Changes to a minibinder against a carbohydrate-binding family 9-like protein

The binder covered an exposed strand and nearby loop residues on the surface of its target, a carbohydrate-binding family 9-like protein from Bacillota. All structures and binding outcomes described here were computed, not measured.

Target sequence, possibly a single domain of the protein: MTLEEDRTYYLRENVTGAESEKCRFRCRFGKREAEFFFDVTDGDIISPFQEDNEDVWQGDAVEVFLSPDGDLTRYYELEVSPFGVRFWGEIAFSESMRVLKKLPPPFRAEVTRTKDGYAVHIRLPLSALKGFDRSAMKLNAFCLDRRTDGGQDLYALNPTRCDTFHKPQYILKIRTEKVEESL

Starting sequence of the 66-residue minibinder: MEKEYEVEIPGEGITMSSTNLEELQEKLDELGIDPDALVKLYVKEGSKTESYEVRAKDDLEEVIER

The two are predicted to dock like this:
């Protein structure tokens, strides 16, 4: 399965793959920036975080996993809360070990409240992506919806079919179109 | 069932997970962090999780065996 730029996708329930209207996702890779757009329907926003690199994933959040060169042994994880709190980490895999290192977020995030939830616009400089190769890059995208009962609903662009998003084989190749100059 | 070990080092912003405790210990030692730094160790087996607060200098296997 190959992801297309500038195409809107509905995220699916991550365990079952069931269709959902919970979250829409679109991406665009320009000359100097990647942009990610999420539209989330959520009546009960739960996110008690205020500082960069807190464990935003424990509440409502949107996420992108991005391998800049398609190497599935390493990728970046970015997260944004409904209040614009940011998380950025580098993930490295070996046969028996996964290592996450939190780093200062290099991206900007704008969160807008909507009638039915919130929208997130992420702008990530390509210069922050070590080894970036537009022809080889891969990504997956996710949405987390924390319920008031303490549970969490998981949604993914490419479902991992389990209770974790960290299955690198589900990170998708992107078909990119030529960047147009607009003035 | 196979155990999974997780080490969280809040002062460094690092989390490491492995099924191989010896490799996890070696990686922790390689980081060169403050030997007295707080480390949170989680041992996961099936649905059961045990947690420990230790120091970076501690031998993880010895902590678990207590």
């Amino acid at each position: 399965m190959t992801l297309e730029e500038d195409r809107t996708y509905y995220l699916r329930e991550n365990v079952t793959g069931a269709e959902s209207e919970k979250c829409r996702f679109r991406c665009r890779f320009g000359k100097r920036e990647a942009e990610f757009f999420f539209d989330v329907t959520d009546g009960d926003i739960i996110s008690p975080f205020q500082e960069d690199n807190e464990d935003v994933w424990q509440g409502d959040a949107v996420e992108v996993f991005l391998s800049p060169d398609g190497d599935l042994t390493r990728y970046y994880e970015l997260e944004v809360s409904p209040f614009g709190v940011r998380f950025w980490g580098e993930i490295a895999f070996s046969e028996s070990m996964r290592v996450l290192k939190k780093l200062p977020p290099p991206f900007r995030a704008e969160v807008t409240r909507t009638k039915d939830g919130y929208a997130v616009h992420i702008r990530l400089p390509l210069s922050a992506l070590k080894g970036f190769d537009r022809s080889a890059m891969k990504l997956n995208a996710f949405c987390l919806d924390r319920r008031t009962d303490g549970g969490q609903d998981l949604y993914a662009l490419n479902p991992t079919r389990c209770d974790t998003f960290h299955k690198p084989q589900y990170i998708l190749k992107i078909r990119t179109e030529k960047v147009e100059e607009s003035l | 069932m196979e155990k999974e070990y997780e080490v969280e080092i809040p002062g460094e912003g690092i989390t490491m997970s492995s099924t191989n405790l010896e490799e996890l210990q070696e990686k922790l030692d390689e980081l060169g962090i403050d030997p007295d730094a707080l480390v949170k160790l989680y041992v996961k087996e099936g649905s059961k999780t045990e947690s420990y607060e230790v120091r970076a200098k501690d031998d993880l296997e010895e902590v678990i065996e207590r």

Initially, the binder's second strand paired with the target strand running from M97 to K102, while its first helix lay against target S96 and M97. Each variant was made from, and compared with, the best design so far, termed the incumbent. All changed positions belong to the binder.

Introduced into the incumbent, S to V at position 18 produced a loss in predicted binding. This second-strand serine had hydrogen-bonded to the backbone of target S96 and rested against M97. The variant could not be placed reliably on the target, so loss of the hydroxyl was a plausible but unconfirmed cause.

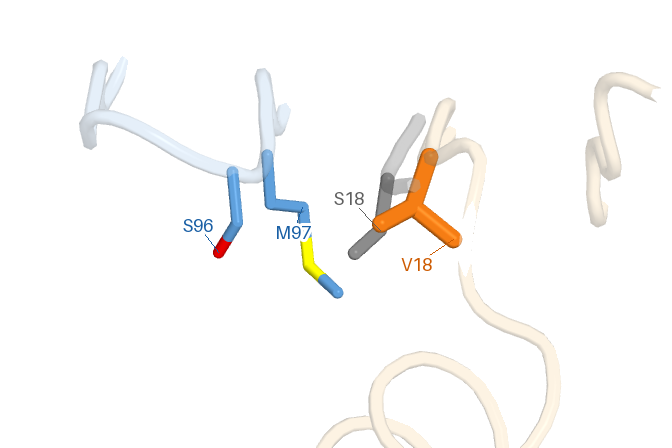
S to V at position 18 beside target S96 and M97, with the old side chain gray, the new one orange and target residues blue. Dashes in these pictures mark polar contacts in a single prediction; the text follows the consensus of the predictions, so the two can differ.

With E to L at position 12 in place, the binder was predicted to match the incumbent. The loop glutamate had formed a backbone hydrogen bond with target K101, whereas leucine only grazed that residue. The bond therefore seemed dispensable, although E12 stayed.

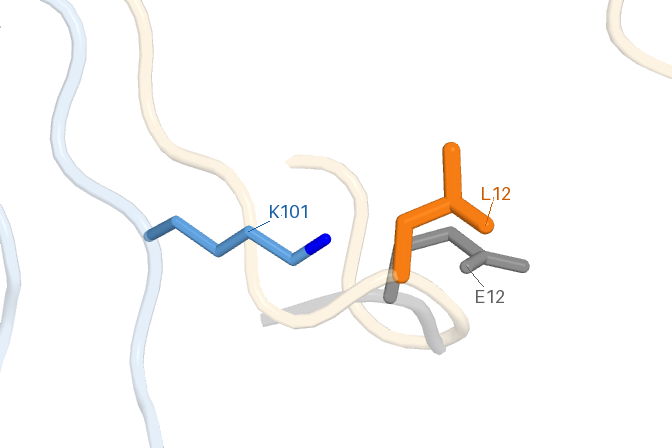
E to L at position 12, with target K101.

The modelled affinity conferred by T to L at position 15 roughly equalled that of the incumbent. Leucine preserved the strand's backbone pairing with target L100 and added nonpolar contact with it. That extra contact brought no evident benefit, and threonine was retained.

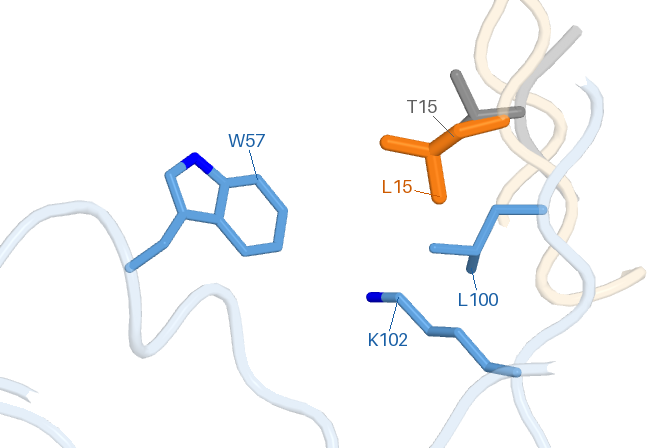
T to L at position 15, with target W57, L100 and K102.

In the variant with K to R at position 27, predicted recognition of the target was intact. Both residues leaned from the first helix onto target M97, presumably because each offers a long aliphatic stem beneath its charge. The change was not adopted.

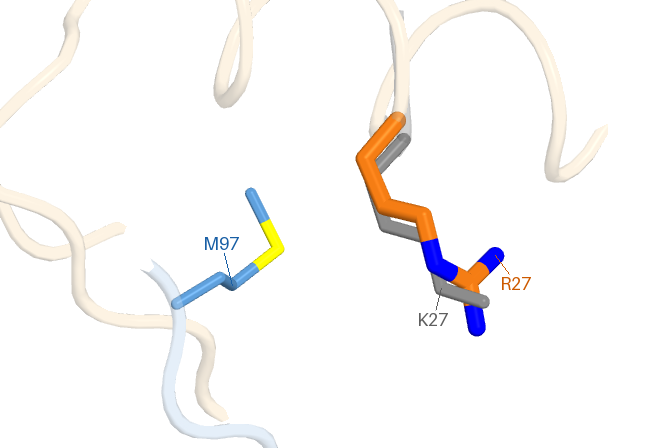
K to R at position 27, with target M97.

For T to L at position 19, the computed consequence for complex formation was negligible. Either side chain only brushed target S96 from this loop, apparently leaving leucine little surface to bury. The incumbent stood.

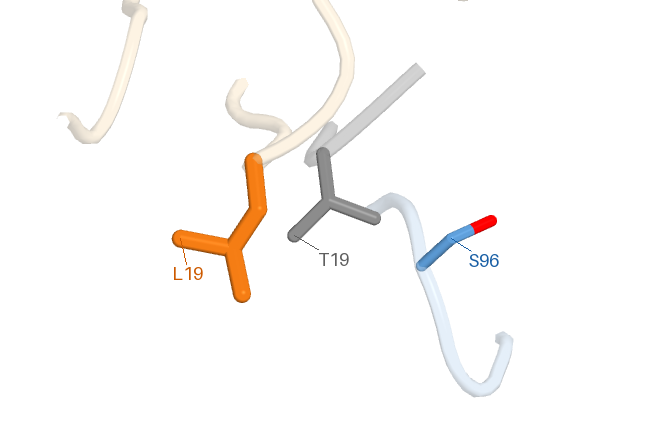
T to L at position 19, with target S96.

Placed in the incumbent, G to V at position 13 lowered predicted binding. The second-strand glycine had paired with the backbone of target K102, but no dependable arrangement emerged with valine. Glycine permits close approaches and backbone angles that a branched residue resists, which may have mattered here.

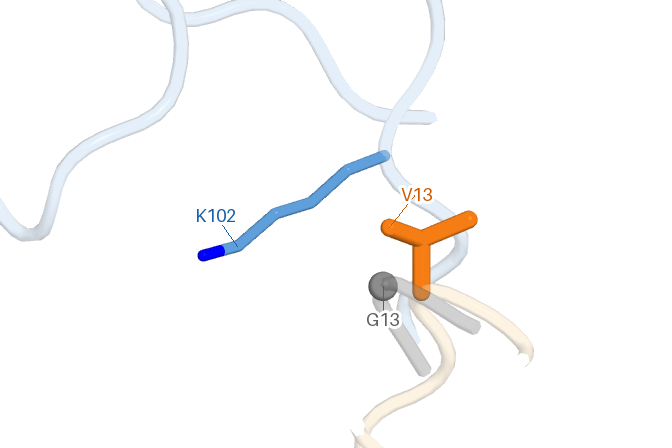
G to V at position 13, with target K102.

With I to E at position 14, the binder was predicted to underperform the incumbent by a wide margin. Isoleucine had lain against target K101 from the second strand, and the variant's bound position was uncertain. Although glutamate can pair with lysine, this site probably depended on a nonpolar fit against the lysine's hydrocarbon stem.

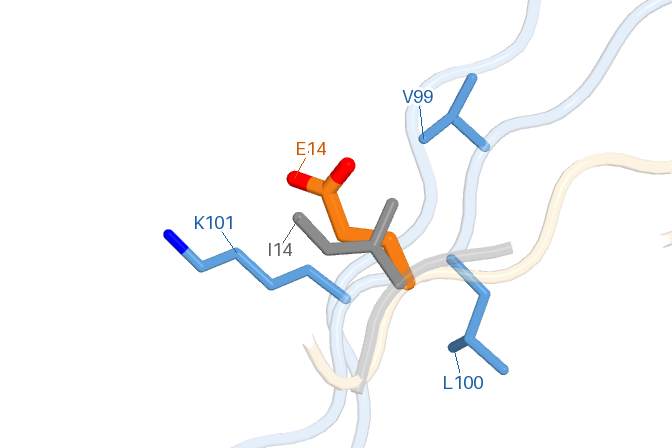
I to E at position 14, with target V99, L100 and K101.

The predicted affinity conferred by S to V at position 17 exceeded that of the incumbent. Valine kept the backbone hydrogen bonding to target R98 and also nestled against that residue. The added contact and valine's preference for strands may both have contributed. This variant became the incumbent.

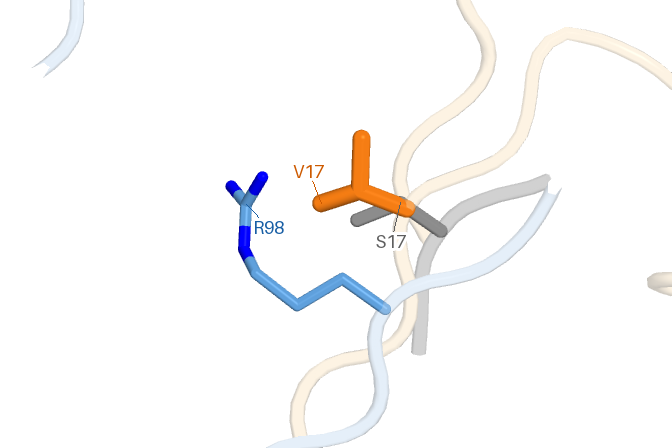
S to V at position 17, with target R98.

In the variant with D to N at position 29, modelled recognition was essentially unchanged. Neither residue made persistent contact with the target from this first-helix position, consistent with the charge mattering little. D29 remained.

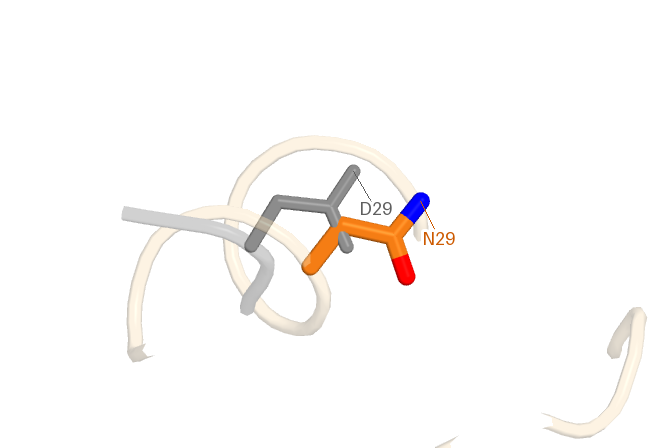
D to N at position 29, with no target residue near enough to draw.

Changing N to V at position 20 made no appreciable difference to predicted complex formation. Like its loop neighbor at position 19, this residue merely skimmed target S96 before and after the change, which was not carried forward.

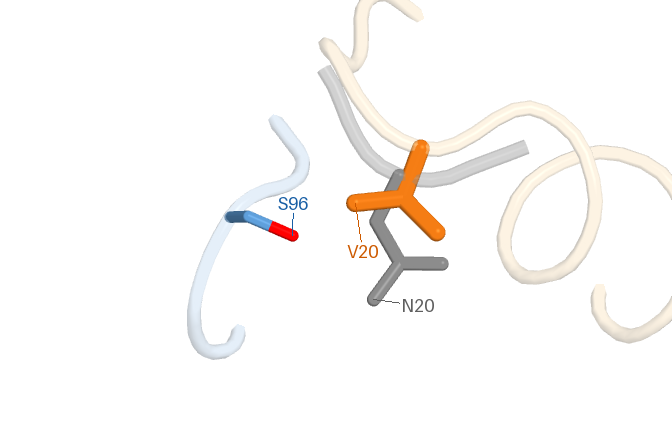
N to V at position 20, with target S96.

Introduced into the incumbent, I to F at position 14 produced a large loss in computed binding. Phenylalanine lay against target K101 just as isoleucine had, so the contacts did not explain the loss. Together with the glutamate result, it suggested that size and shape mattered here as well as nonpolar character.

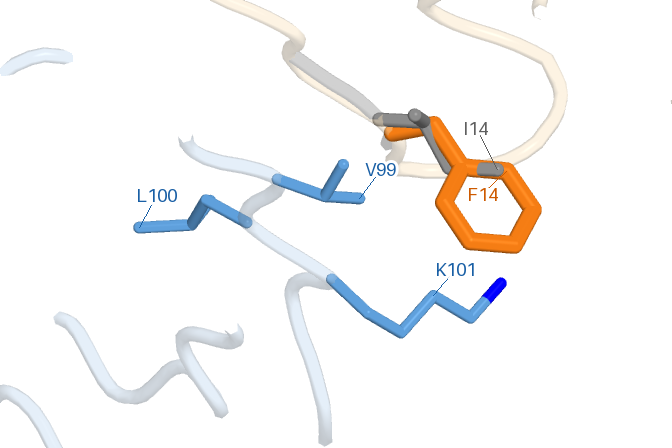
I to F at position 14, with target V99, L100 and K101.

With E to Y at position 12, G to E at position 13, I to L at position 14 and L to D at position 24, the binder was predicted to fall far short of the incumbent. Positions 12 to 14 kept their contacts with target K101 and K102. In the helix, however, aspartate scarcely reached target M97, against which leucine had rested. Binder S18 also lost its hydrogen bond to target S96, while binder T15 gained contact with target L100. Placing a charge beside methionine may have been costly, but no single change could be blamed.

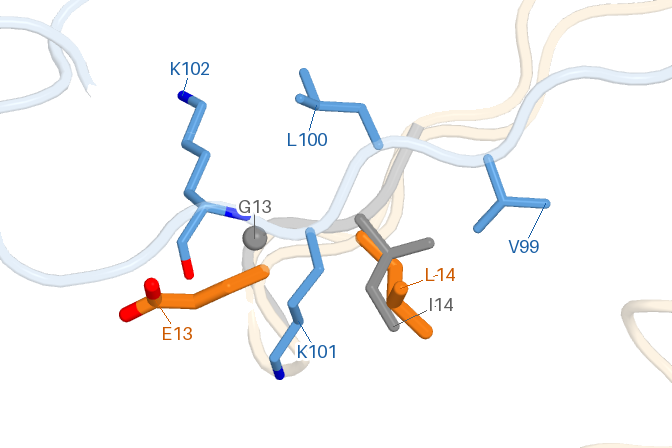
G to E at position 13 and I to L at position 14, with target V99, L100, K101 and K102.

The expected affinity conferred by E to L at position 23 surpassed that of the incumbent. The first-helix glutamate had hydrogen-bonded to target S96 and touched M97, whereas leucine settled against both. Nonpolar cover for the methionine apparently outweighed the lost bond. The new incumbent carried V17 and L23.

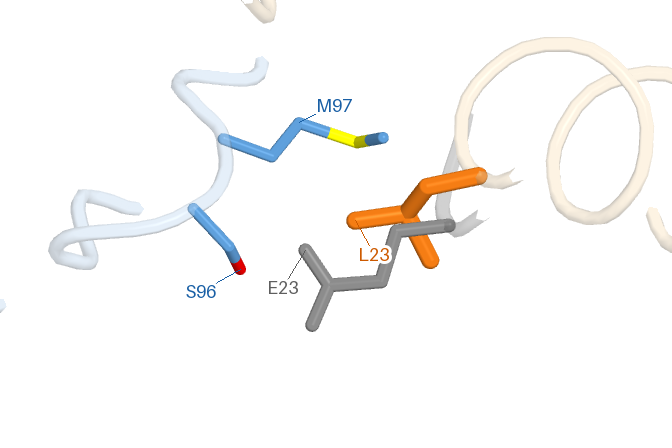
E to L at position 23, with target S96 and M97.

In the variant combining E to R at position 8, T to I at position 15, K to R at position 44 and D to S at position 59, predicted recognition was better. On the first strand, glutamate had sat near the like charge of target D55, and arginine formed a salt bridge with it instead. Position 15 kept its backbone pairing with target L100, and positions 44 and 59 had no lasting target contact before or after. The charge reversal was the most evident explanation, but it was not tested alone. All four changes entered the incumbent.

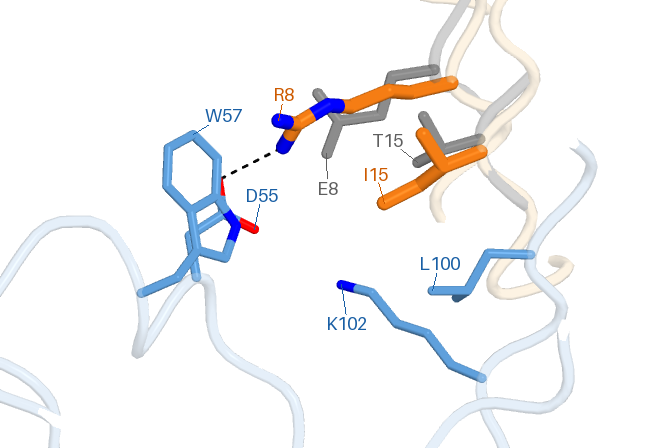
T to I at position 15 and E to R at position 8, with target D55, W57, L100 and K102.

For E to I at position 4, the model indicated no real difference in complex formation. Neither side chain consistently reached the target from this part of the first strand, and E4 was kept.

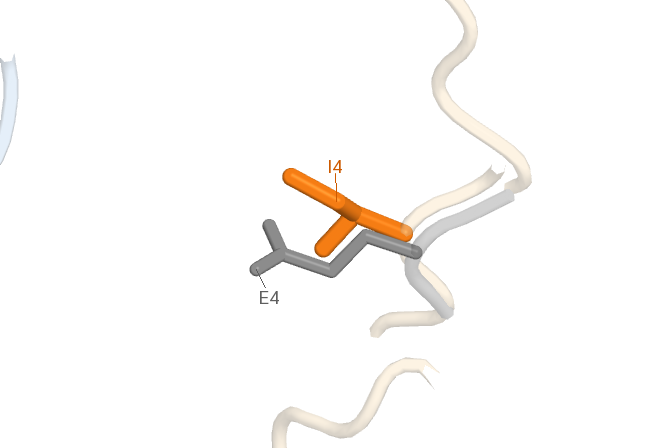
E to I at position 4, with no target residue near enough to draw.

Introduced into the updated incumbent, G to V at position 13 reduced predicted binding. Backbone pairing with target K102 survived, but binder E12 and I14 lost their contacts with target K101, and binder L24 parted from target M97. Binder R8 also approached the like charge of target K102. A new salt bridge from binder E4 to target R98 and contact between binder I15 and target L100 did not compensate. Valine seemed to shift the wider interface, and glycine was retained.

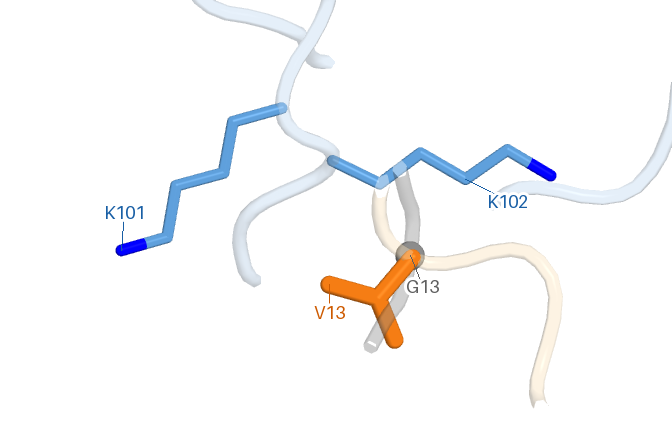
G to V at position 13, with target K101 and K102.

The best design overall had this sequence: MEKEYEVRIPGEGIIMVSTNLELLQEKLDELGIDPDALVKLYVREGSKTESYEVRAKDSLEEVIER

It differed from the start by R8, I15, V17, L23, R44 and S59. Its predicted binding was far better than that of the starting design, and its interface was modelled with confidence.

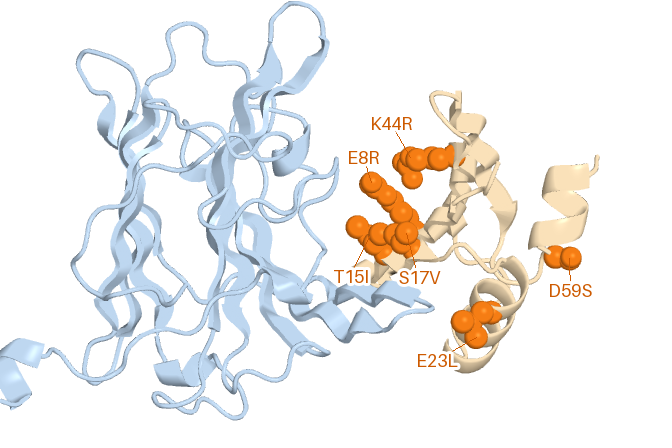
The whole final complex, with the target pale blue, the binder pale orange and side chains that differ from the start as orange spheres.

The predictions favored a binder that paired a strand with the target's, joining the backbones of binder positions 13, 15 and 17 to target K102, L100 and R98, respectively. Along that strand they preferred glycine at 13, isoleucine at 14 against target K101, valine at 17 against R98, and serine at 18 to bond with the backbone of S96. Position 15 tolerated threonine or an aliphatic residue, while binder M16, which met target V99, was never varied.

Around target M97, the predictions favored hydrocarbon, supplied by binder L24 and the stem of lysine or arginine at 27. Leucine at 23 helped when introduced, although it was not among the final model's contacts. A positive residue at 8 appeared to suit target D55, but this preference, like that for L24, rested on combined changes. Nonpolar residues at peripheral positions 4, 12, 19 and 20 offered no predicted gain. The models argued against valine at 13 or 18, glutamate or phenylalanine at 14 and, less certainly, an acidic residue at 24.